# Nanobody variants against a WYL domain-containing protein

The target is a WYL domain-containing protein from an Acidobacteriota bacterium, possibly a single domain of it.

Target: MVDAMELQSACDASLRFAIENKRLVCFLYNSKWRVAEPHDYGVKHGASRLLVYQVRGESSGIVRGWKLLDTAKIDQLAVLEATFRGTRGRPDQHHIHWDELFARVR

Starting nanobody, numbered sequentially along the chain: EVQLLESGGGLVQAGDSLRLSCAASGRTSSINAIGWFRQAPGKEREFVAAISWRGGTTYYADSVKGRFTISRDNAKNTVYLQMNSLKPEDTAIYYCAALLVRFGDLETDAGFYAYWGQGTQVTVSS

Backbone model:
Amino acid sequence: MVDAMELQSACDASLRFAIENKRLVCFLYNSKWRVAEPHDYGVKHGASRLLVYQVRGESSGIVRGWKLLDTAKIDQLAVLEATFRGTRGRPDQHHIHWDELFARVR
Amino acid sequence: EVQLLESGGGLVQAGDSLRLSCAASGRTSSINAIGWFRQAPGKEREFVAAISWRGGTTYYADSVKGRFTISRDNAKNTVYLQMNSLKPEDTAIYYCAALLVRFGDLETDAGFYAYWGQGTQVTVSS
């Protein structure tokens, strides 16, 4: 069993900072550039994962919406100056079960 | 990572011209566009002009159209801002910035540019 610290993303500090400060991030994922709101970051099903709401960029389908990403596949992450409002739902709509939660936007 | 370095600023008189340079280094293949922004004391950073990194598409703020020209030197990974007919209201620190993500028109919101230079001062006296 791998402990939670061994599963932290290479982008760990940037993701925590962006979530804490409600900053948009841009990154390459599956060869597509994306801009998204980072909401939850942690361990789920044995891997480091990031829950985002994508606001711009490409996707294999359309587009704006929730994505659960494997942080190991995030490349060239940059924290943008642009900000977002915070959570997108009622407080009780953060229903994704995490094995270990590192950061969650308020 | 992309590093940007502005140069070419200075003190000039109204009506003069200046050319600013933005030299890009690092992972320049990741750049989608370069934009120029400026910030006068006590004001918000404002969009000036942008150019796509590969296609040469340009876009200008209304306040500079006809006076400023943005261009790119393919061999030098450098973007230029030619500023003609300068006015005192053009006085500002000028920043270049890199946009990594492209969709549709060139981006005018500074908040979406991922990498920034340290800026170069342009001062236009009357």

All structures and outcomes here are computed, not measured, and real binding may differ.

## Trial 1

The binder takes two CDR3 replacements, L100→F and A114→R. Predicted affinity: a large decline from the parent, here the starting design. L100 rests against target W33, while A114 only grazes target C26, A78 and L80. The variant has no reliable pose, but both new side chains are bulkier and may crowd this surface.

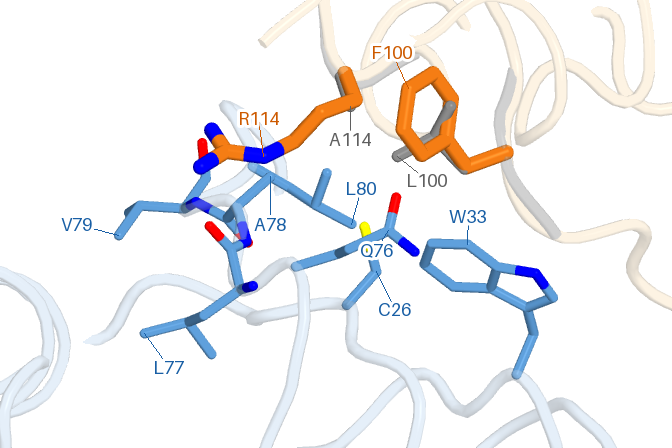
L100→F and A114→R laid onto the parent's pose near target C26, W33 and A78, with old side chains gray, new ones orange and target residues blue. Each close-up shows one of several predicted models, with close polar atoms joined by dashes; a bond that most other predictions lack is treated as absent in the text.

## Trial 2

With R27→S in CDR1 and Y115→L in CDR3, the modelled complex seems more loosely bound. R27 forms a salt bridge with target D75 and lies against target Q76; short, neutral serine does neither. Y115's faint contact with target A78 disappears, as does binder S30's hydrogen bond to Q76. Binder V101 and A114 gain packing, which apparently cannot repay the lost polar contacts.

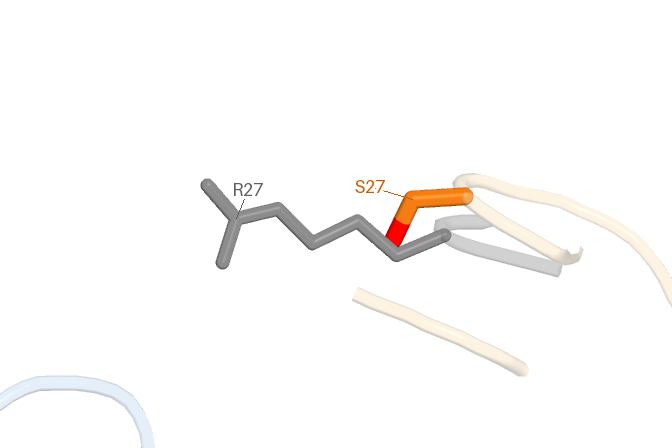
R27→S, with the parent laid onto the new pose and no target residue close enough to draw.

## Trial 3

This variant carries F103→L, F112→D and Y115→E, all in CDR3. Its predicted affinity sinks far below the parent's, and its placement is uncertain. In the parent, F103 leans on target R56, and F112 sits among target L24, V35, R56 and A82. Putting aspartate in that largely nonpolar site is a plausible cost, though the other replacements may contribute.

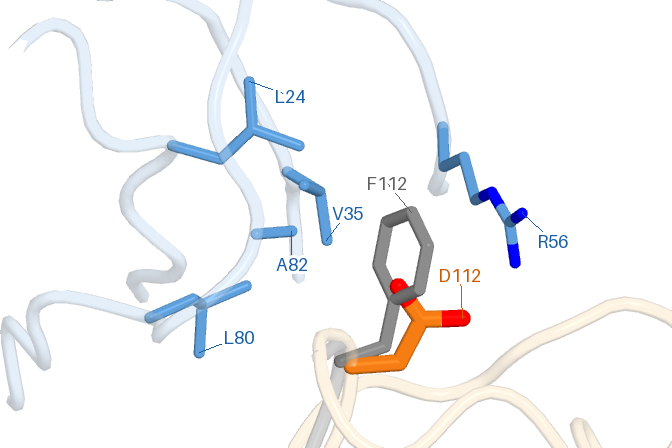
F112→D laid onto the parent's pose beside target L24, V35, R56 and A82.

## Trial 4

With G111→W and F112→Y in CDR3, the binder is expected to bind much less tightly. G111 hydrogen-bonds, backbone to backbone, with the target loop at E81 and A82. No dependable pose emerges for the variant. A large indole might disturb that pairing, but its effect cannot be separated from that of the new hydroxyl next door.

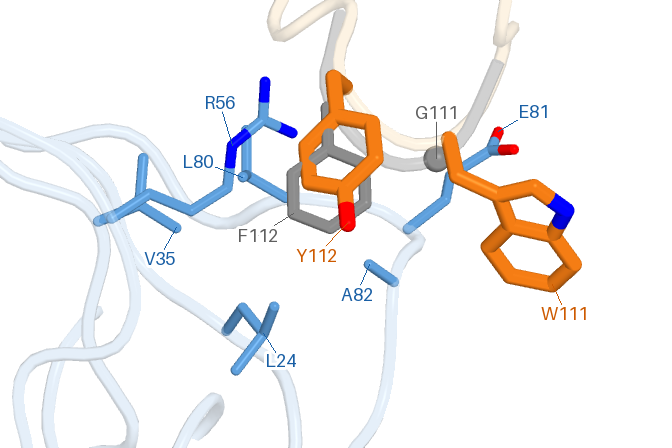
G111→W and F112→Y with target L24, V35, R56, E81 and A82.

## Trial 5

In the model, V101→Y and F112→Y in CDR3 render the binder less sticky toward the target. V101 packs against the target's strand residues W33 and V35, and tyrosine extends that contact to C26. Y112 keeps target L24, R56 and A82 but loses V35. The extra reach at 101 may be offset by the cost of placing hydroxyls against a mostly nonpolar surface.

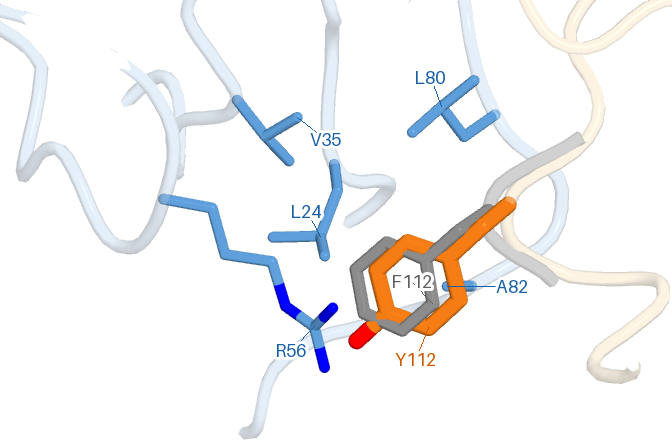
F112→Y beside target L24, V35, R56 and A82.

## Trial 6

The CDR3 replacements are V101→F and F112→Y. Predicted affinity: an improvement over the parent. F101 touches target C26, W33 and V35, just as Y101 does, and Y112 makes the same contacts as in trial 5. The two variants differ only by the hydroxyl at 101, which suggests that this patch suits a wholly nonpolar ring. This variant becomes the parent.

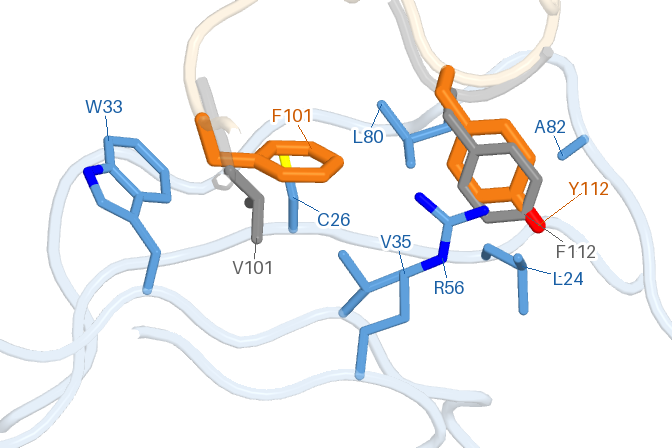
V101→F and F112→Y among target L24, C26, W33, V35 and A82.

## Trial 7

With A33→I in CDR1 and G111→R in CDR3, the modelled complex seems more tightly bound. R111 preserves the backbone hydrogen bonds to target E81 and A82 and adds packing against both. Its charge may also suit the acidic E81, although no salt bridge appears. Binder position 33 makes no lasting target contact as either residue, so any contribution is probably indirect. Target R56 gains contact with binder L106 but loses binder Y112 and a salt bridge with binder E107. Both replacements carry forward.

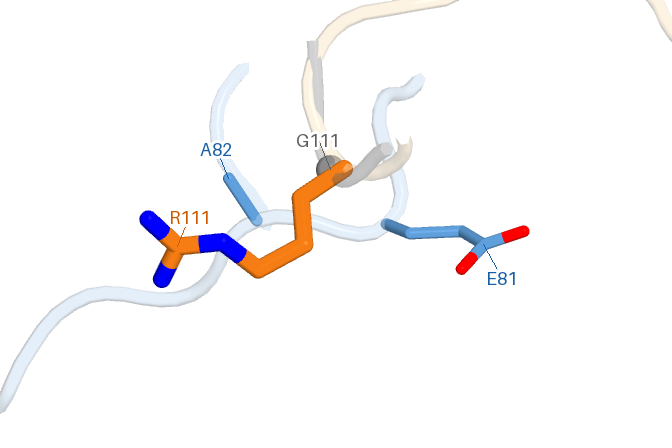
G111→R beside target E81 and A82.

## Trial 8

The next variant combines R27→W in CDR1 with Y112→K in CDR3. Its computed affinity falls far below the parent's, and it finds no convincing pose. Tryptophan cannot reproduce R27's salt bridge to target D75, and lysine brings charge to where Y112 meets the nonpolar target residues L24 and A82. Either mismatch could be responsible.

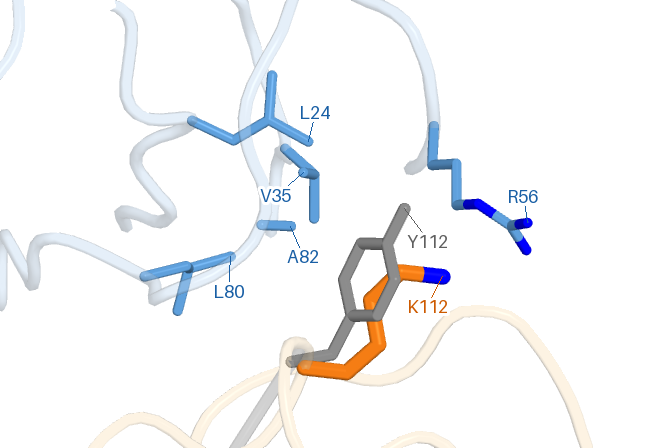
Y112→K laid onto the parent's pose near target L24, V35, R56 and A82.

## Trial 9

With T57→S in CDR2 and L106→T and Y115→R in CDR3, the binder is predicted to bind more tightly. Y115 only brushes target L77 and A78, whereas R115 hydrogen-bonds to the target backbone at Q76 and L77. Arginine's long reach and multiple donors suit exposed carbonyls, making this a likely but unisolated source of the gain. Binder position 57 stays out of steady contact, and T106 gives up L106's packing on target R56.

Elsewhere, binder F101 moves from target C26 toward R56 and G57. Target W33 gains binder S30, while losing binder F103 and a backbone hydrogen bond from binder L100. All three replacements pass into the new parent.

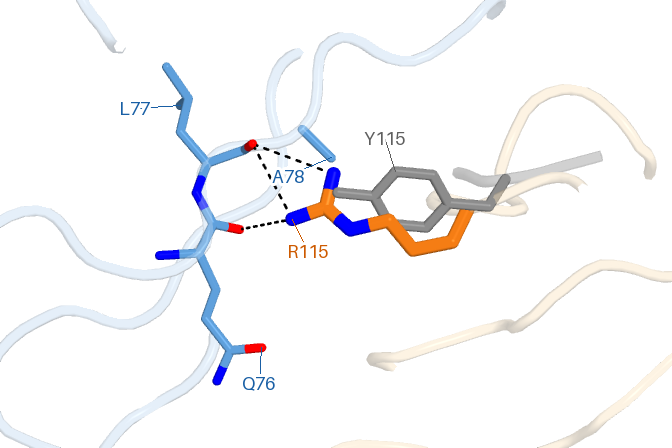
Y115→R beside target Q76, L77 and A78.

## Trial 10

By prediction, F103→N and Y113→N in CDR3 make the binder far less sticky, with no settled pose. F103 packs against target R56, where a ring can offer a broad face to the arginine; small, polar asparagine offers much less. Y113 scarcely reaches target L80, so it may matter more for the shape of its own loop.

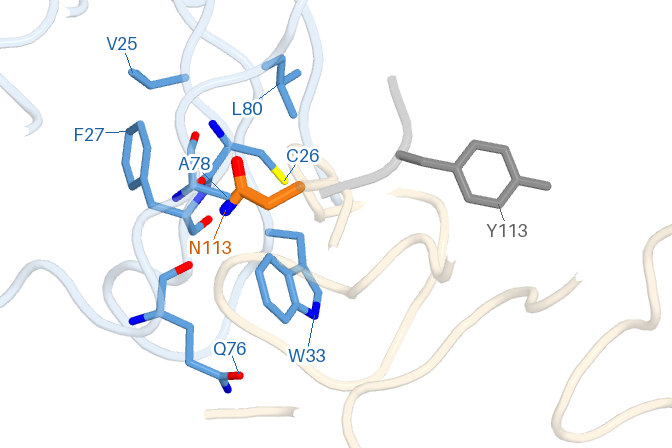
Y113→N laid onto the parent's pose near target C26, W33, A78 and L80.

## Trial 11

The replacements are S30→R in CDR1 and Y113→W and R115→K in CDR3. Predicted affinity: a steep decline from the parent. The pose shifts, and R30 keeps the hydrogen bond to target Q76 but leaves target W33. It forms a salt bridge with target D75 while binder R27 loses its own, so the bridge merely changes hands. Neither W113 nor K115 holds a target contact, and binder F101 loses target R56. A restored bridge from binder E107 to R56 and some new packing do not appear to compensate.

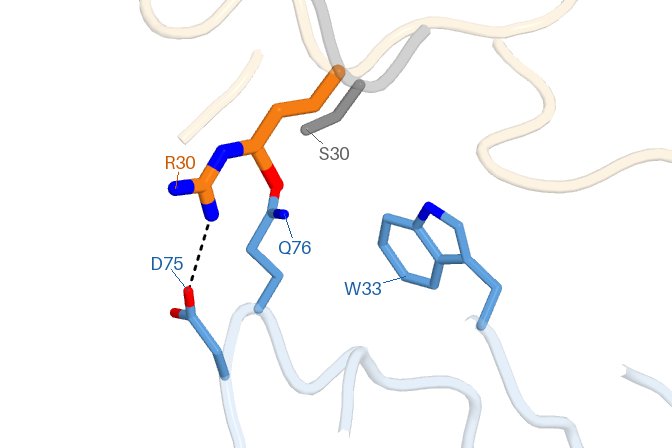
S30→R beside target W33, D75 and Q76.

## Trial 12

With F101→N and R111→L in CDR3, the modelled complex seems far more loosely bound and has no well-defined pose. F101 spans target W33, R56, G57 and E58, a surface too broad for asparagine to cover. Leucine could retain the backbone pairing with target E81 and A82, but lacks arginine's length and charge.

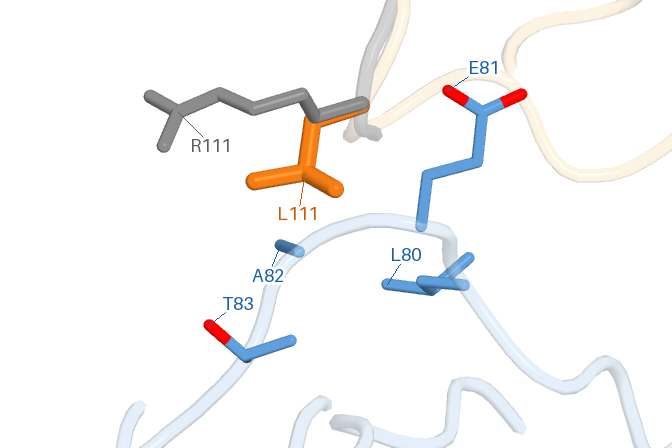
R111→L laid onto the parent's pose beside target E81 and A82.

## Trial 13

The variant with L100→V and R111→M in CDR3 has a predicted affinity far below the parent's. Valine is shorter than leucine and may fall short of target W33. Methionine keeps a flexible chain beside target E81 but removes the positive charge. Without a trustworthy pose, both explanations remain tentative.

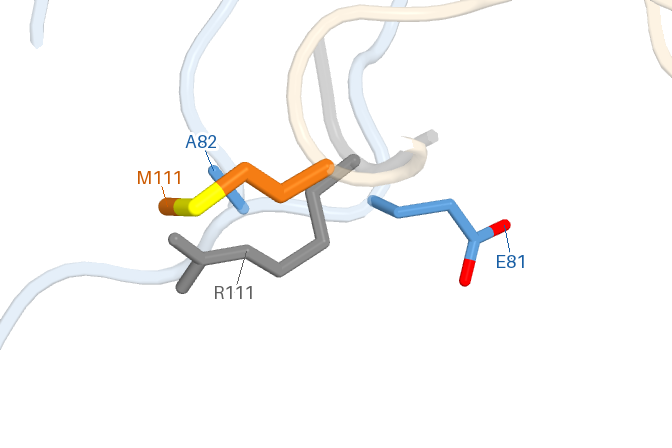
R111→M with target E81 and A82.

## Trial 14

With S30→L in CDR1 and Y112→L and Y113→F in CDR3, the binder is expected to hold the target much less tightly. L30 packs against target L28, W33 and Q76 but cannot make serine's hydrogen bond to Q76. L112 only skims target L80 and A82, where Y112 packs against A82. F113 remains marginal at L80, and binder F101 loses target R56. The added nonpolar contact at 30 seems a poor exchange for these losses.

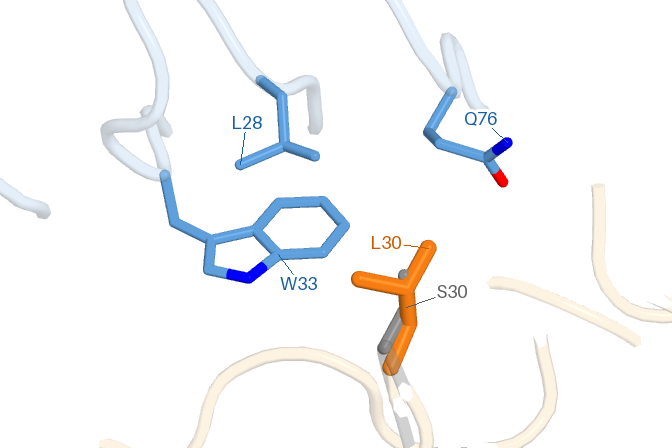
S30→L beside target L28, W33 and Q76.

## Trial 15

In the computation, F101→T and R111→G in CDR3 leave the binder much less sticky. T101 touches target C26 and W33 but no longer reaches R56, G57 or E58. G111 retains the backbone bonds to target E81 and A82 without the packing. Binder S30 also loses target W33, and binder R115 loses its bond to target L77. Binder F103 gains packing and binder D105 pairs with R56, apparently too little to make up for two shortened side chains.

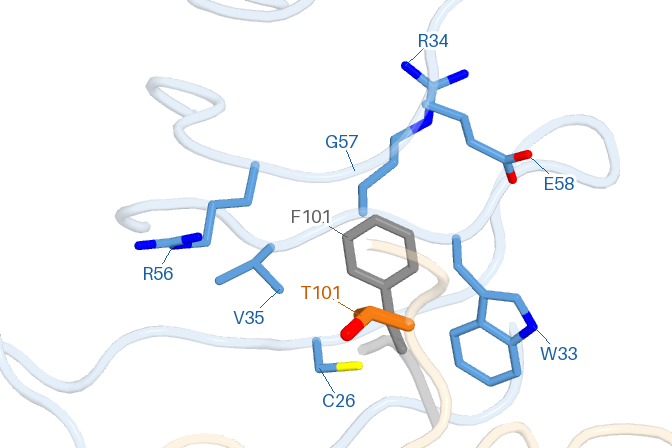
F101→T among target C26, W33, R56, G57 and E58.

## Trial 16

CDR3 receives L100→Y, F103→L and R111→S. Predicted affinity: a large drop from the parent. Y100 still meets target W33, L103 keeps target R56 and adds V35, and S111 preserves both backbone bonds and packing at target E81 and A82. These contacts do not explain the drop, though losing the ring at 103 or the charge at 111 might contribute.

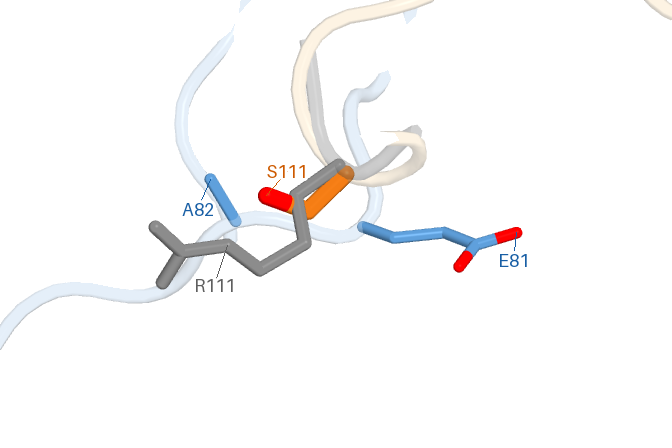
R111→S beside target E81 and A82.

## Trial 17

With F103→L and R115→T in CDR3, the modelled complex seems much looser, and its pose is unresolved. Threonine is probably too short to reach the target backbone at Q76 and L77, and leucine removes the ring against target R56. Every variant with L103 fares badly, but each includes other replacements.

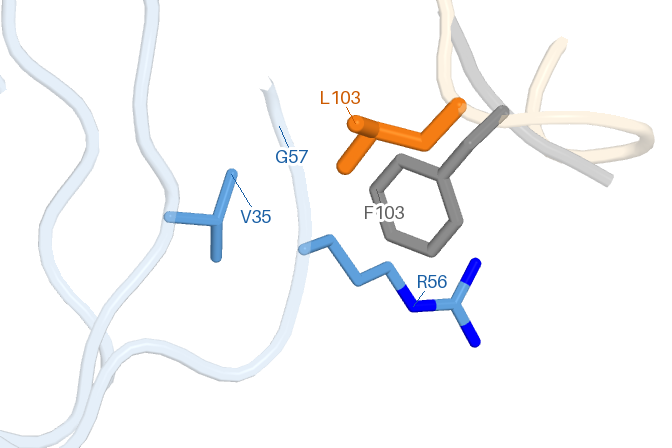
F103→L with target V35, R56 and G57.

## Trial 18

The variant with R27→P in CDR1 and Y112→A in CDR3 falls far below the parent in predicted affinity, with no reliable placement. Proline cannot pair with target D75 and may distort CDR1, while alanine removes the ring that rests on target A82.

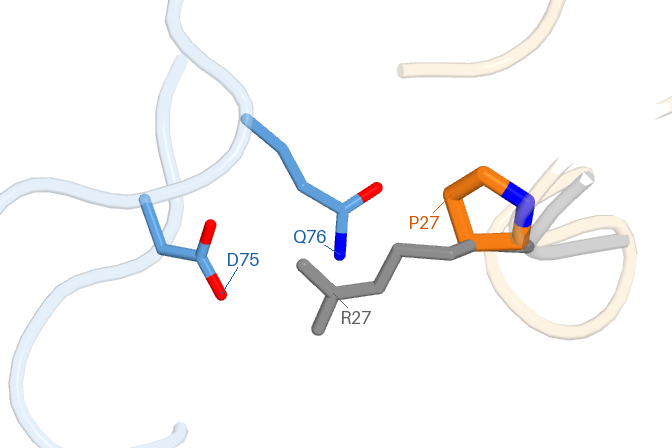
R27→P with target D75 and Q76.

## The resulting design

The best design comes from trial 9, and its predicted binding is far stronger than the start's, with a confidently modelled interface. It carries A33→I, T57→S, V101→F, L106→T, G111→R, F112→Y and Y115→R.

Final sequence: EVQLLESGGGLVQAGDSLRLSCAASGRTSSINIIGWFRQAPGKEREFVAAISWRGGSTYYADSVKGRFTISRDNAKNTVYLQMNSLKPEDTAIYYCAALLFRFGDTETDARYYARWGQGTQVTVSS

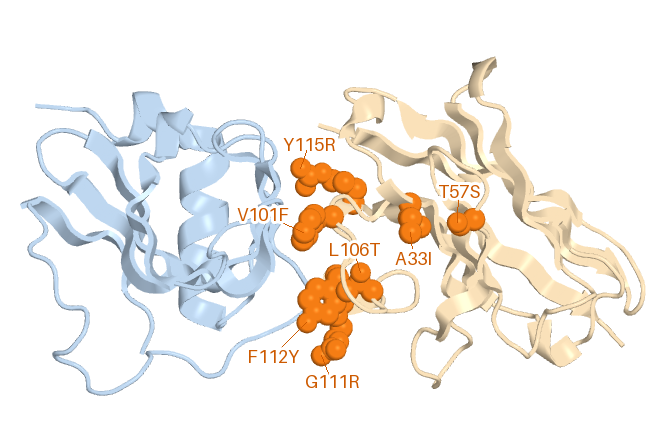
The final complex, with the target pale blue, the binder pale orange and side chains that differ from the start as orange spheres.

## What this target wants

The predictions favor nonpolar and aromatic CDR3 side chains on the target's strands: binder L100 against target W33, F101 across W33 and R56 to E58, and F103 against R56. A ring at binder position 112 rests on target A82.

On the target's loops, they favor arginines and hydrogen bonds. Binder R27 pairs with target D75, S30 bonds to Q76, and R115 reaches the backbone of Q76 and L77. Binder R111 pairs its backbone with target E81 and A82 and packs against them, while framework R45 forms a salt bridge with E81.

The predictions disfavor tyrosine or small polar residues at 101, giving up the rings at 103 and 112, and replacing the arginines at 27, 111 or 115. Only the preference for phenylalanine over tyrosine at 101 is isolated; the rest is inferred from replacements made together.